Side chains at the interface of a minibinder and a DUF1330 protein

The surface this binder covers lies on a DUF1330 domain-containing protein from Mycobacteriaceae and is built from two stretches of its chain. One is the N-terminal loop with the short, alanine-rich helix that follows it. The other is a helical region nearer the C-terminus, where nonpolar side chains mix with polar and charged ones.

The target sequence is: MSSSLGPTAEQFGALAARPADAPVVMVNLLKFKTPGGLESYRRYGLEVAPHLERVGATVRYAGTAPAYVIGDGERPWWDAILIVEYPTPQAFIDMVSTPEYAKVHEHRAAGLDRGDLIATSAWSLADS

The binder has 64 residues and meets the target with a leading loop and two helices. Its starting sequence is: SPPPAGLTEAQQRSLLRSFNRLARNYREKKAAGELTPTEERYMLEYLEPFREILAYFGVELKID

Predicted complex (target, then binder):
């Protein structure tokens, strides 16, 4: 629901305020439209690749077929997870504020019933 | 609504550069008749958060 409206100023500001010289690892939780959503999202995946490369982003993991091993409910609400590392918060902001990305993003939006995008920072358990 | 997150001056300048780049491109494509309705909606959805954040820090911006 809220993911179809783009970021709020509060959400976008919080991203922008993260440490400027540290990577941001974006967790994408994706629920595909039926029918055809996966095909639209695959098209997005092909077309977004040069934009990811341009800003130095790396796809760290893509997974599907989620199932609880511990948790409540029958299955997770999402169909796929995509984990993408951006070298800085500004790298992500630069990508989404590039006009050429606007056309590519339409295929993402057309493919998804829901797409949550969650910023995370590296956690160094060994250093604590 | 909650206030915008605290931003350093360097972070504010980076947001301003991103806004100016997107806004300039928006104006150029609009003047040339090259925006689809979907592209225009996307660009405006990102320009507005920039404007709101920067207004909190006293920077008044126009999209048009």
């Amino acid at each position: 629901m809220s993911s179809s409206l783009g970021p709020t100023a509060e959400q976008f500001g919080a991203l922008a305020a993260r440490p400027a010289d540290a990577p941001v690892v974006m967790v994408n939780l994706l629920k595909f439209k039926t029918p055809g959503g996966l095909e639209s999202y695959r098209r997005y995946g092909l077309e977004v690749a040069p934009h990811l490369e341009r800003v130095g982003a790396t796809v760290r993991y893509a997974g599907t077929a989620p199932a609880y091993v511990i948790g409540d409910g029958e299955r997770p609400w999402w169909d796929a997870i995509l984990i993408v590392e951006y070298p800085t918060p500004q790298a992500f902001i630069d990508m989404v504020s590039t006009p050429e990305y606007a056309k590519v993003h339409e295929h993402r939006a057309a493919g998804l019933d829901r797409g949550d995008l969650i910023a995370t920072s590296a956690w160094s358990l060994a250093d604590s | 609504s909650p206030p915008p997150a605290g931003l350093t001056e360097a972070q504010q300048r980076s947001l301003l550069r991103s806004f100016n780049r997107l806004a300039r491109n928006y104006r150029e494509k609009k003047a040339a008749g090259e925006l689809t309705p979907t592209e225009e909606r996307y660009m405006l959805e990102y320009l507005e958060p920039f404007r709101e954040i920067l207004a909190y820090f006293g920077v008044e911006l126009k999209i048009d």

Nothing here is measured: the structures are computed, and every effect on binding is a model's judgment of the interface. Each mutant is made from, and compared with, the best design so far, called the reference.

We begin by swapping binder proline 4 to tyrosine, and predicted affinity rises sharply. Pro4, in the leading loop, has no stable contact with the target, whereas Tyr4 lies against target Ala9, Glu10 and Gly13. Alanine and glycine leave a helix surface open, which probably suits a broad, flat ring. Binder Pro3 also gains contact with target Glu10 and Ala14. This mutant becomes the reference.

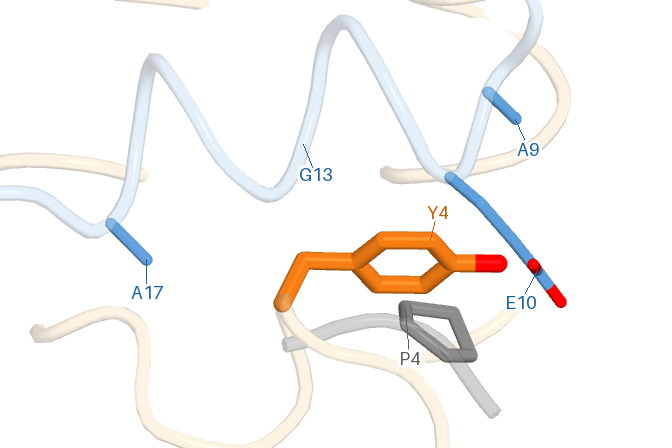
Binder proline 4 to tyrosine, with the old side chain in gray, the new one in orange, and target Ala9, Glu10, Gly13 and Ala17 in blue. These views use one predicted model apiece and draw its polar contacts as dashes; the description keeps to bonds found in a majority of the models.

Swapping methionine 43 to glycine, in the binder's second helix, makes predicted affinity fall steeply. Met43 rests on target Ala102, and glycine keeps no lasting contact. The cost may come both from lost nonpolar packing and from glycine's tendency to loosen a helix. Met43 stays.

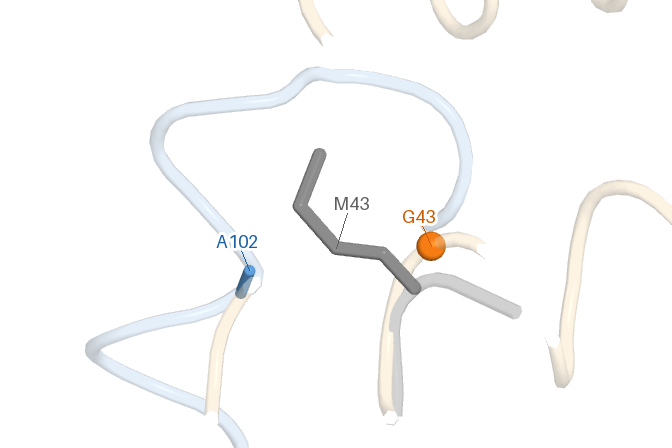
Binder methionine 43 to glycine, beside target Ala102.

The next mutant pairs proline 3 to leucine with leucine 22 to alanine, and it ranks worse. In the binder's loop, Leu3 still touches target Glu10 and Ala14 and adds a backbone hydrogen bond to Glu10. In the first helix, Ala22 keeps target Ser97 but no longer reaches Pro99. The shorter side chain is a plausible cause, though the two effects cannot be separated. Neither swap is kept.

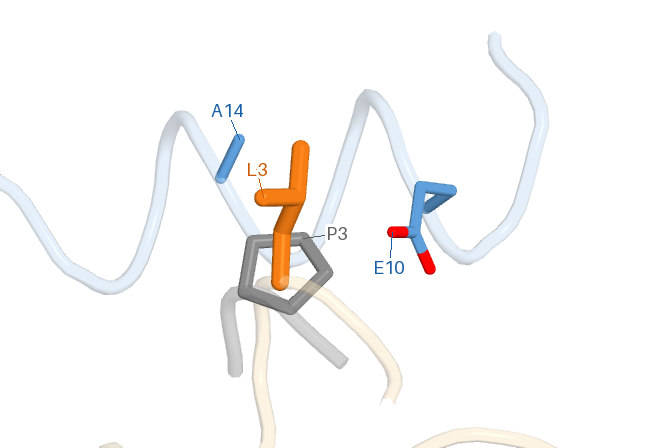
Binder proline 3 to leucine, with target Glu10 and Ala14.

With asparagine 25 to leucine, lysine 29 to tyrosine and phenylalanine 50 to tyrosine, the design is less likely to bind, by the model. On the first helix, Leu25 and Tyr29 lie against target Pro99, and Tyr29 hydrogen bonds to target Glu100. On the second, Phe50 touches target Phe12, Ile93 and Ser97, while Tyr50 retains only Phe12. Its added hydroxyl may fit poorly there, but any of the swaps could be responsible. The reference stands.

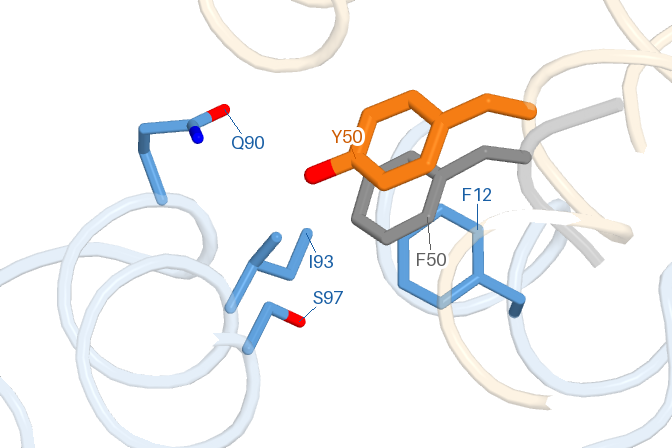
Binder phenylalanine 50 to tyrosine, among target Phe12, Gln90, Ile93 and Ser97.

Changing glutamine 11 to leucine, in the first helix, gives a mutant that ranks far worse. Binder Gln11 hydrogen bonds to the backbone of target Ala16. With leucine there, the model cannot place the binder reliably. A leucine side chain forms no hydrogen bonds, so the amide is probably an important anchor. Gln11 is retained.

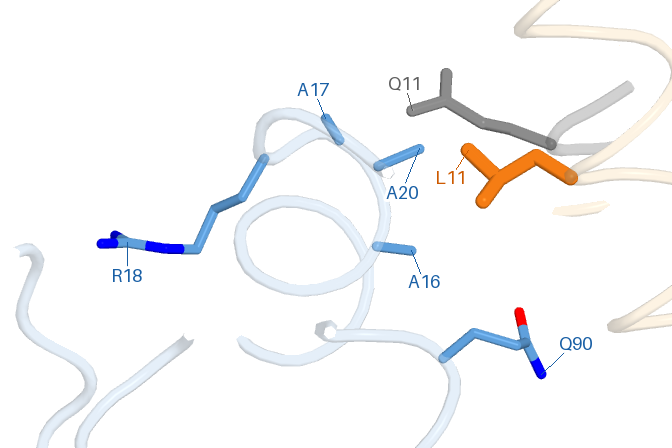
Binder glutamine 11 to leucine, near target Ala16, Ala17 and Arg18.

When we swap proline 49 to alanine in the second helix, predicted affinity rises. Pro49 touches target Pro7, Thr8 and Phe12, and Ala49 touches only Phe12. Elsewhere, binder Thr36 gains a hydrogen bond to target Glu106, and binder Arg41 gains one to the backbone of target Ser3. Proline disrupts helices, so removing it may let this one settle better along the target. Ala49 joins the reference.

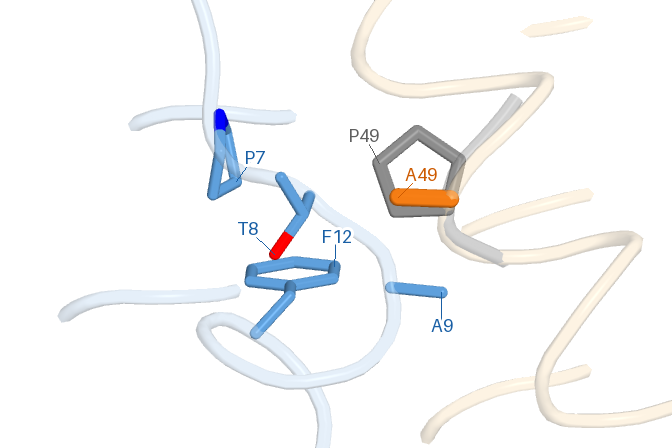
Binder proline 49 to alanine, with target Pro7, Thr8, Ala9 and Phe12.

Together, asparagine 25 to glycine and tyrosine 46 to leucine make the design more likely to bind, by the model. Gly25 nearly lets go of target Pro99, but binder Lys29 and Met43 now reach it. In the second helix, Leu46 keeps the tyrosine's contacts with target Pro7, Phe12 and Val96, a nonpolar patch suited to leucine, and trades Gly6 for Ser97. Neither swap can be credited alone, and both are carried forward.

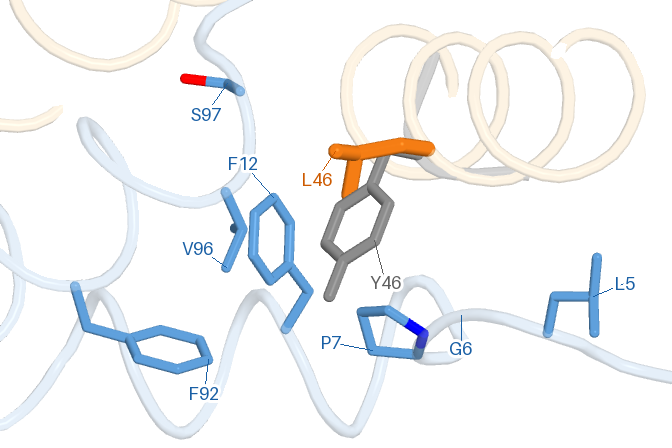
Binder tyrosine 46 to leucine, among target Gly6, Pro7, Phe12, Val96 and Ser97.

Combining proline 3 to lysine with glutamate 52 to aspartate leaves predicted affinity about level. Binder Lys3 preserves the packing against target Glu10 and Ala14 and adds a backbone hydrogen bond to Glu10. In the second helix, the shorter Asp52 only grazes target Ala9, where Glu52 rests. The effects may be small or may cancel, and the reference is unchanged.

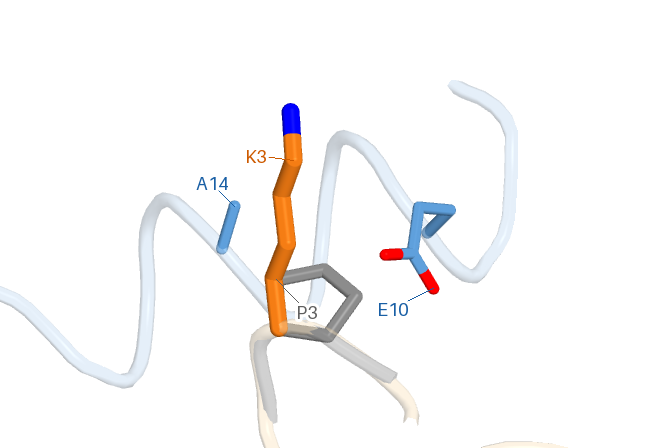
Binder proline 3 to lysine, beside target Glu10 and Ala14.

A mutant carrying tyrosine 42 to serine, alanine 49 to tryptophan and phenylalanine 50 to valine, all in the second helix, is far less likely to bind, by the model. It has no dependable modelled position, so we reason from the reference. There, Tyr42 touches target Leu5, Tyr101, Ala102 and His105 and hydrogen bonds to the backbone of Val96. Serine is probably too short for that job, valine offers less surface than phenylalanine, and tryptophan may crowd target Ala9. Their shares of the loss are unknown, and all are discarded.

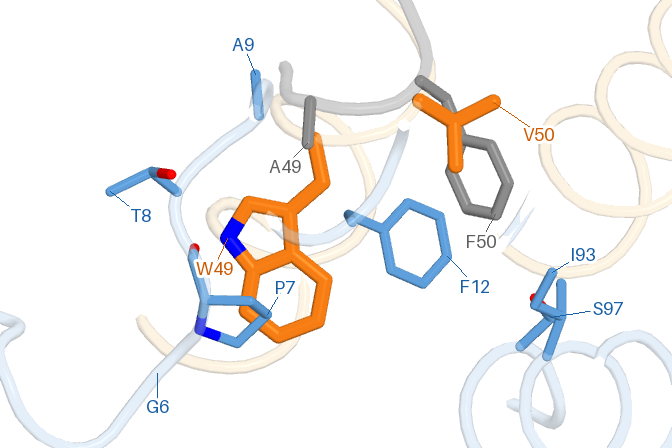
Binder alanine 49 to tryptophan and phenylalanine 50 to valine, with target Pro7, Ala9, Phe12, Ile93 and Ser97.

The combination of arginine 21 to asparagine, leucine 46 to tyrosine and phenylalanine 50 to methionine ranks better. In the first helix, Arg21 forms a salt bridge with target Asp94 and touches Pro99, while Asn21 instead hydrogen bonds to the backbone of target Ser97. The restored Tyr46 regains target Gly6 in place of Ser97. Met50 keeps only target Phe12, as Tyr50 does, so losing Ile93 and Ser97 at this position need not sink a design. The contacts do not single out a cause, and all three swaps enter the reference.

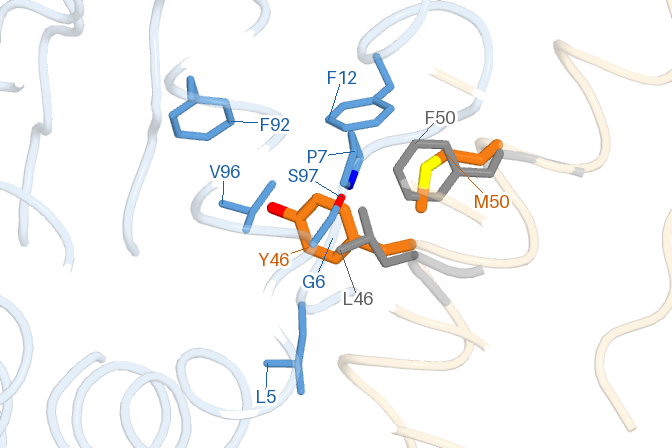
Binder leucine 46 to tyrosine and phenylalanine 50 to methionine, among target Gly6, Pro7, Phe12, Val96 and Ser97.

On swapping alanine 49 to tyrosine, predicted affinity falls. Ala49 now only brushes target Pro7, Thr8, Ala9 and Phe12, whereas Tyr49 presses against them all and hydrogen bonds to the Pro7 backbone. However, binder Tyr4, Asn21 and Thr36 lose contacts with target Ala9, Ser97 and Glu106, respectively. A bulky residue here seems to gain local contact at the expense of the wider fit. Ala49 stays.

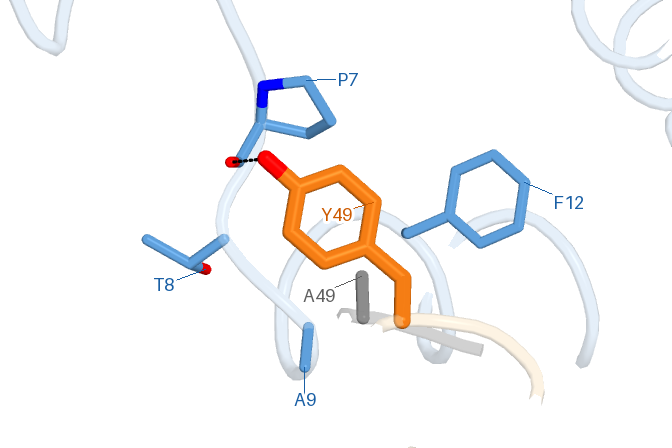
Binder alanine 49 to tyrosine, next to target Pro7, Thr8, Ala9 and Phe12.

With asparagine 21 to aspartate and leucine 22 to glutamine, the design ranks far worse. Binder Asp21 loses the hydrogen bond to the backbone of target Ser97, while Gln22 still touches that serine. Aspartate lacks asparagine's hydrogen bond donor and may be repelled by target Asp94, and glutamine makes a nonpolar position polar. Either could matter, and neither is kept.

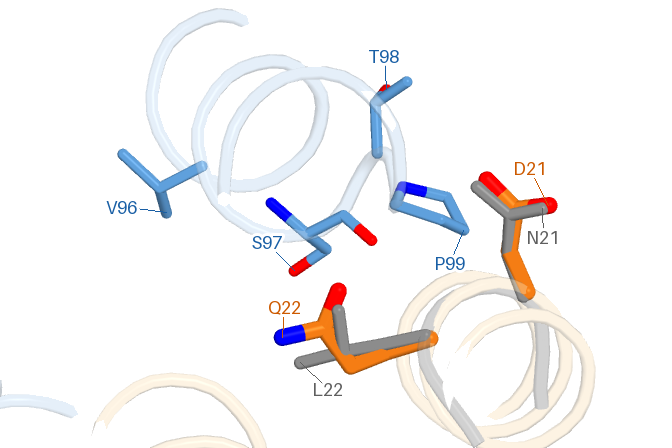
Binder asparagine 21 to aspartate and leucine 22 to glutamine, with target Val96, Ser97, Thr98 and Pro99.

Reversing a charge in the second helix, arginine 41 to glutamate, hardly moves predicted affinity. Glu41 gives up the hydrogen bond to the backbone of target Ser3 but still lies against Leu5. That bond therefore appears dispensable. The reference keeps Arg41.

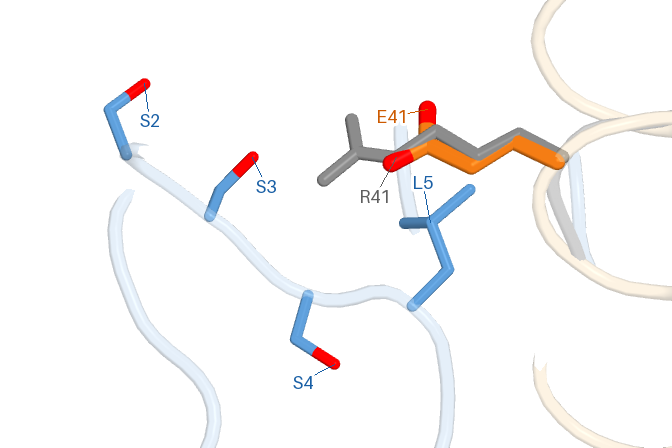
Binder arginine 41 to glutamate, alongside target Ser2, Ser3, Ser4 and Leu5.

One helical turn along, glutamate 45 to arginine ranks about the same as the reference. Glu45 touches target Ser4 and Leu5 and hydrogen bonds to the backbone of Leu5 and Gly6. Arg45 bonds instead to the backbone of target Gly6 and Pro7, and binder Arg41 loses its hold on the loop. Exposed backbone offers both donors and acceptors, which may explain why either charge fits. The swap is not adopted.

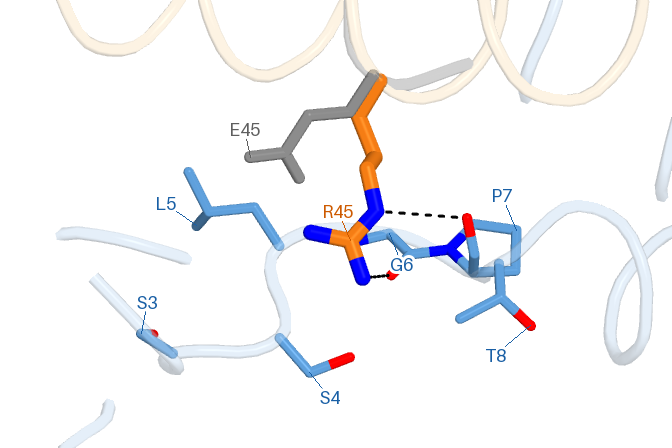
Binder glutamate 45 to arginine, with target Ser4, Leu5, Gly6 and Pro7.

After swapping lysine 29 to arginine in the first helix, the design is about as likely to bind, by the model. Lys29 rests on target Pro99, while Arg29 keeps the positive charge but only skims Pro99 and Lys103. This packing probably contributes little. Lys29 remains.

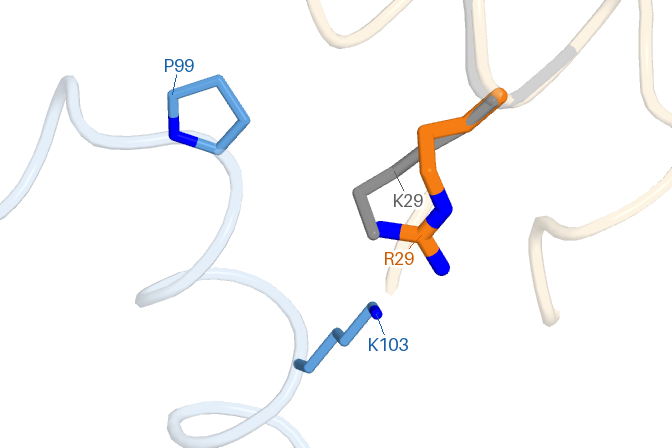
Binder lysine 29 to arginine, near target Pro99 and Lys103.

In the same helix, serine 14 to glutamine leaves predicted affinity essentially unchanged. Both side chains touch target Gln90. A salt bridge appears between binder Glu39 and target Lys103, but brings no evident advantage. Ser14 is kept.

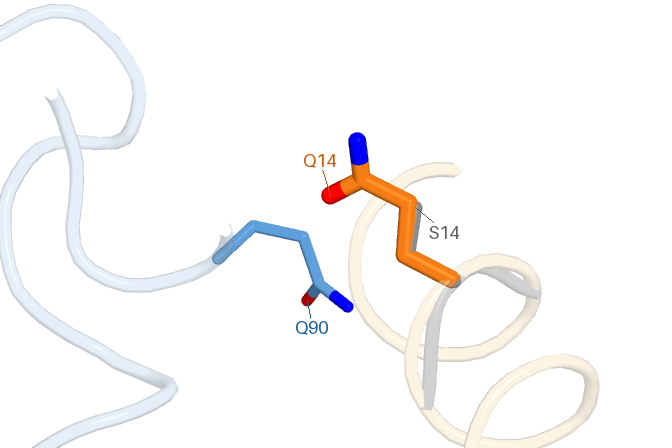
Binder serine 14 to glutamine, beside target Gln90.

Swapping glutamate 45 to lysine gives a mutant that ranks roughly level with the reference. Binder Lys45 lies along target Leu5, Gly6 and Pro7 without glutamate's hydrogen bonds, and binder Arg41 again loses target Ser3 and Leu5. Packing by a long side chain may be enough here. Glu45 stays.

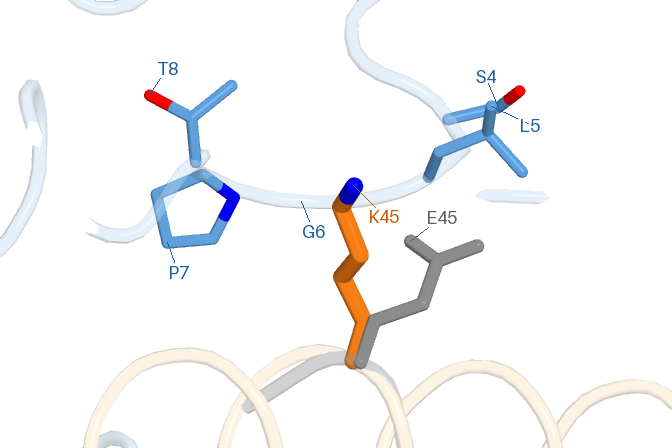
Binder glutamate 45 to lysine, alongside target Ser4, Leu5, Gly6 and Pro7.

With tyrosine 4 to isoleucine, leucine 22 to asparagine and arginine 41 to proline, predicted affinity falls a long way. The model finds no trustworthy arrangement of the complex, so new contacts cannot be read. The swaps remove the ring over target Gly13, put a polar group beside target Ser97 and insert a proline into the binder's second helix. Each is a plausible liability, and none is carried forward.

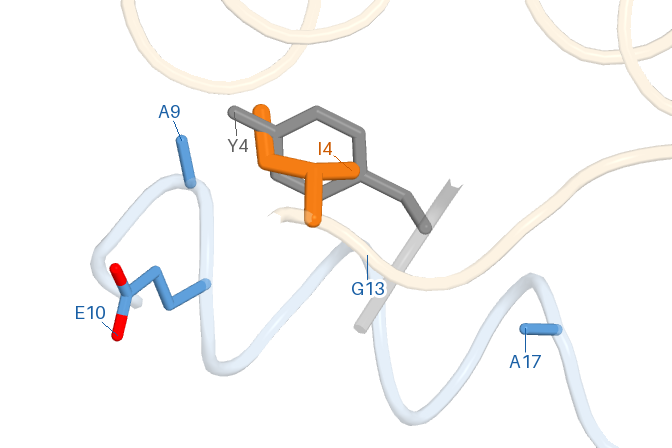
Binder tyrosine 4 to isoleucine, laid onto the reference's pose, with target Ala9, Glu10, Gly13 and Ala17.

The best design overall is the reference that carries Tyr4, Asn21, Gly25, Ala49 and Met50, with position 46 back at its starting tyrosine. It ranks far better than the start, and its interface is predicted with confidence.

Its sequence is: SPPYAGLTEAQQRSLLRSFNNLARGYREKKAAGELTPTEERYMLEYLEAMREILAYFGVELKID

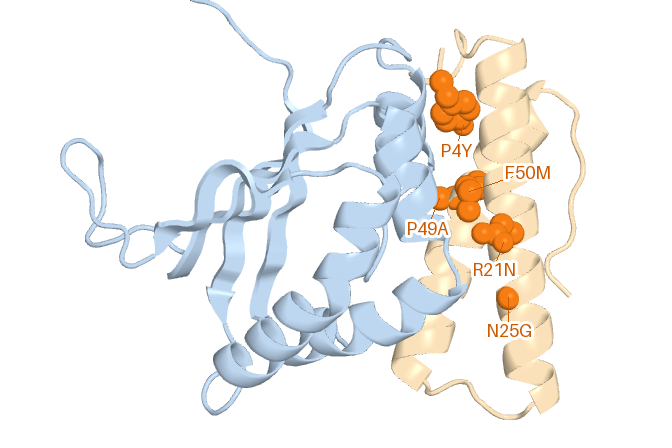
The whole final complex, with the target in pale blue, the binder in pale orange and the side chains that differ from the start as orange spheres.

What does this target want from a binder? The clearest evidence comes from single swaps. The predictions favor a tyrosine ring at binder position 4 over target Ala9, Glu10 and Gly13, a hydrogen-bonding amide at position 11 for the target backbone near Ala16, and a substantial nonpolar side chain at position 43 against target Ala102. At position 49 they favor small, helix-friendly alanine over proline or a bulky ring.

Combined swaps suggest, less firmly, that the model prefers binder Tyr42 reaching the backbone of target Val96, Asn21 and Leu22 beside target Ser97, and largely nonpolar side chains at binder positions 46 and 50 around target Phe12. Binder positions 41 and 45 accept either charge, and 14 and 29 tolerate the polar alternatives tried. The predictions argue against stripping the anchoring side chains or crowding position 49, and more tentatively against aspartate at 21, small or polar residues at 22, and proline at 41.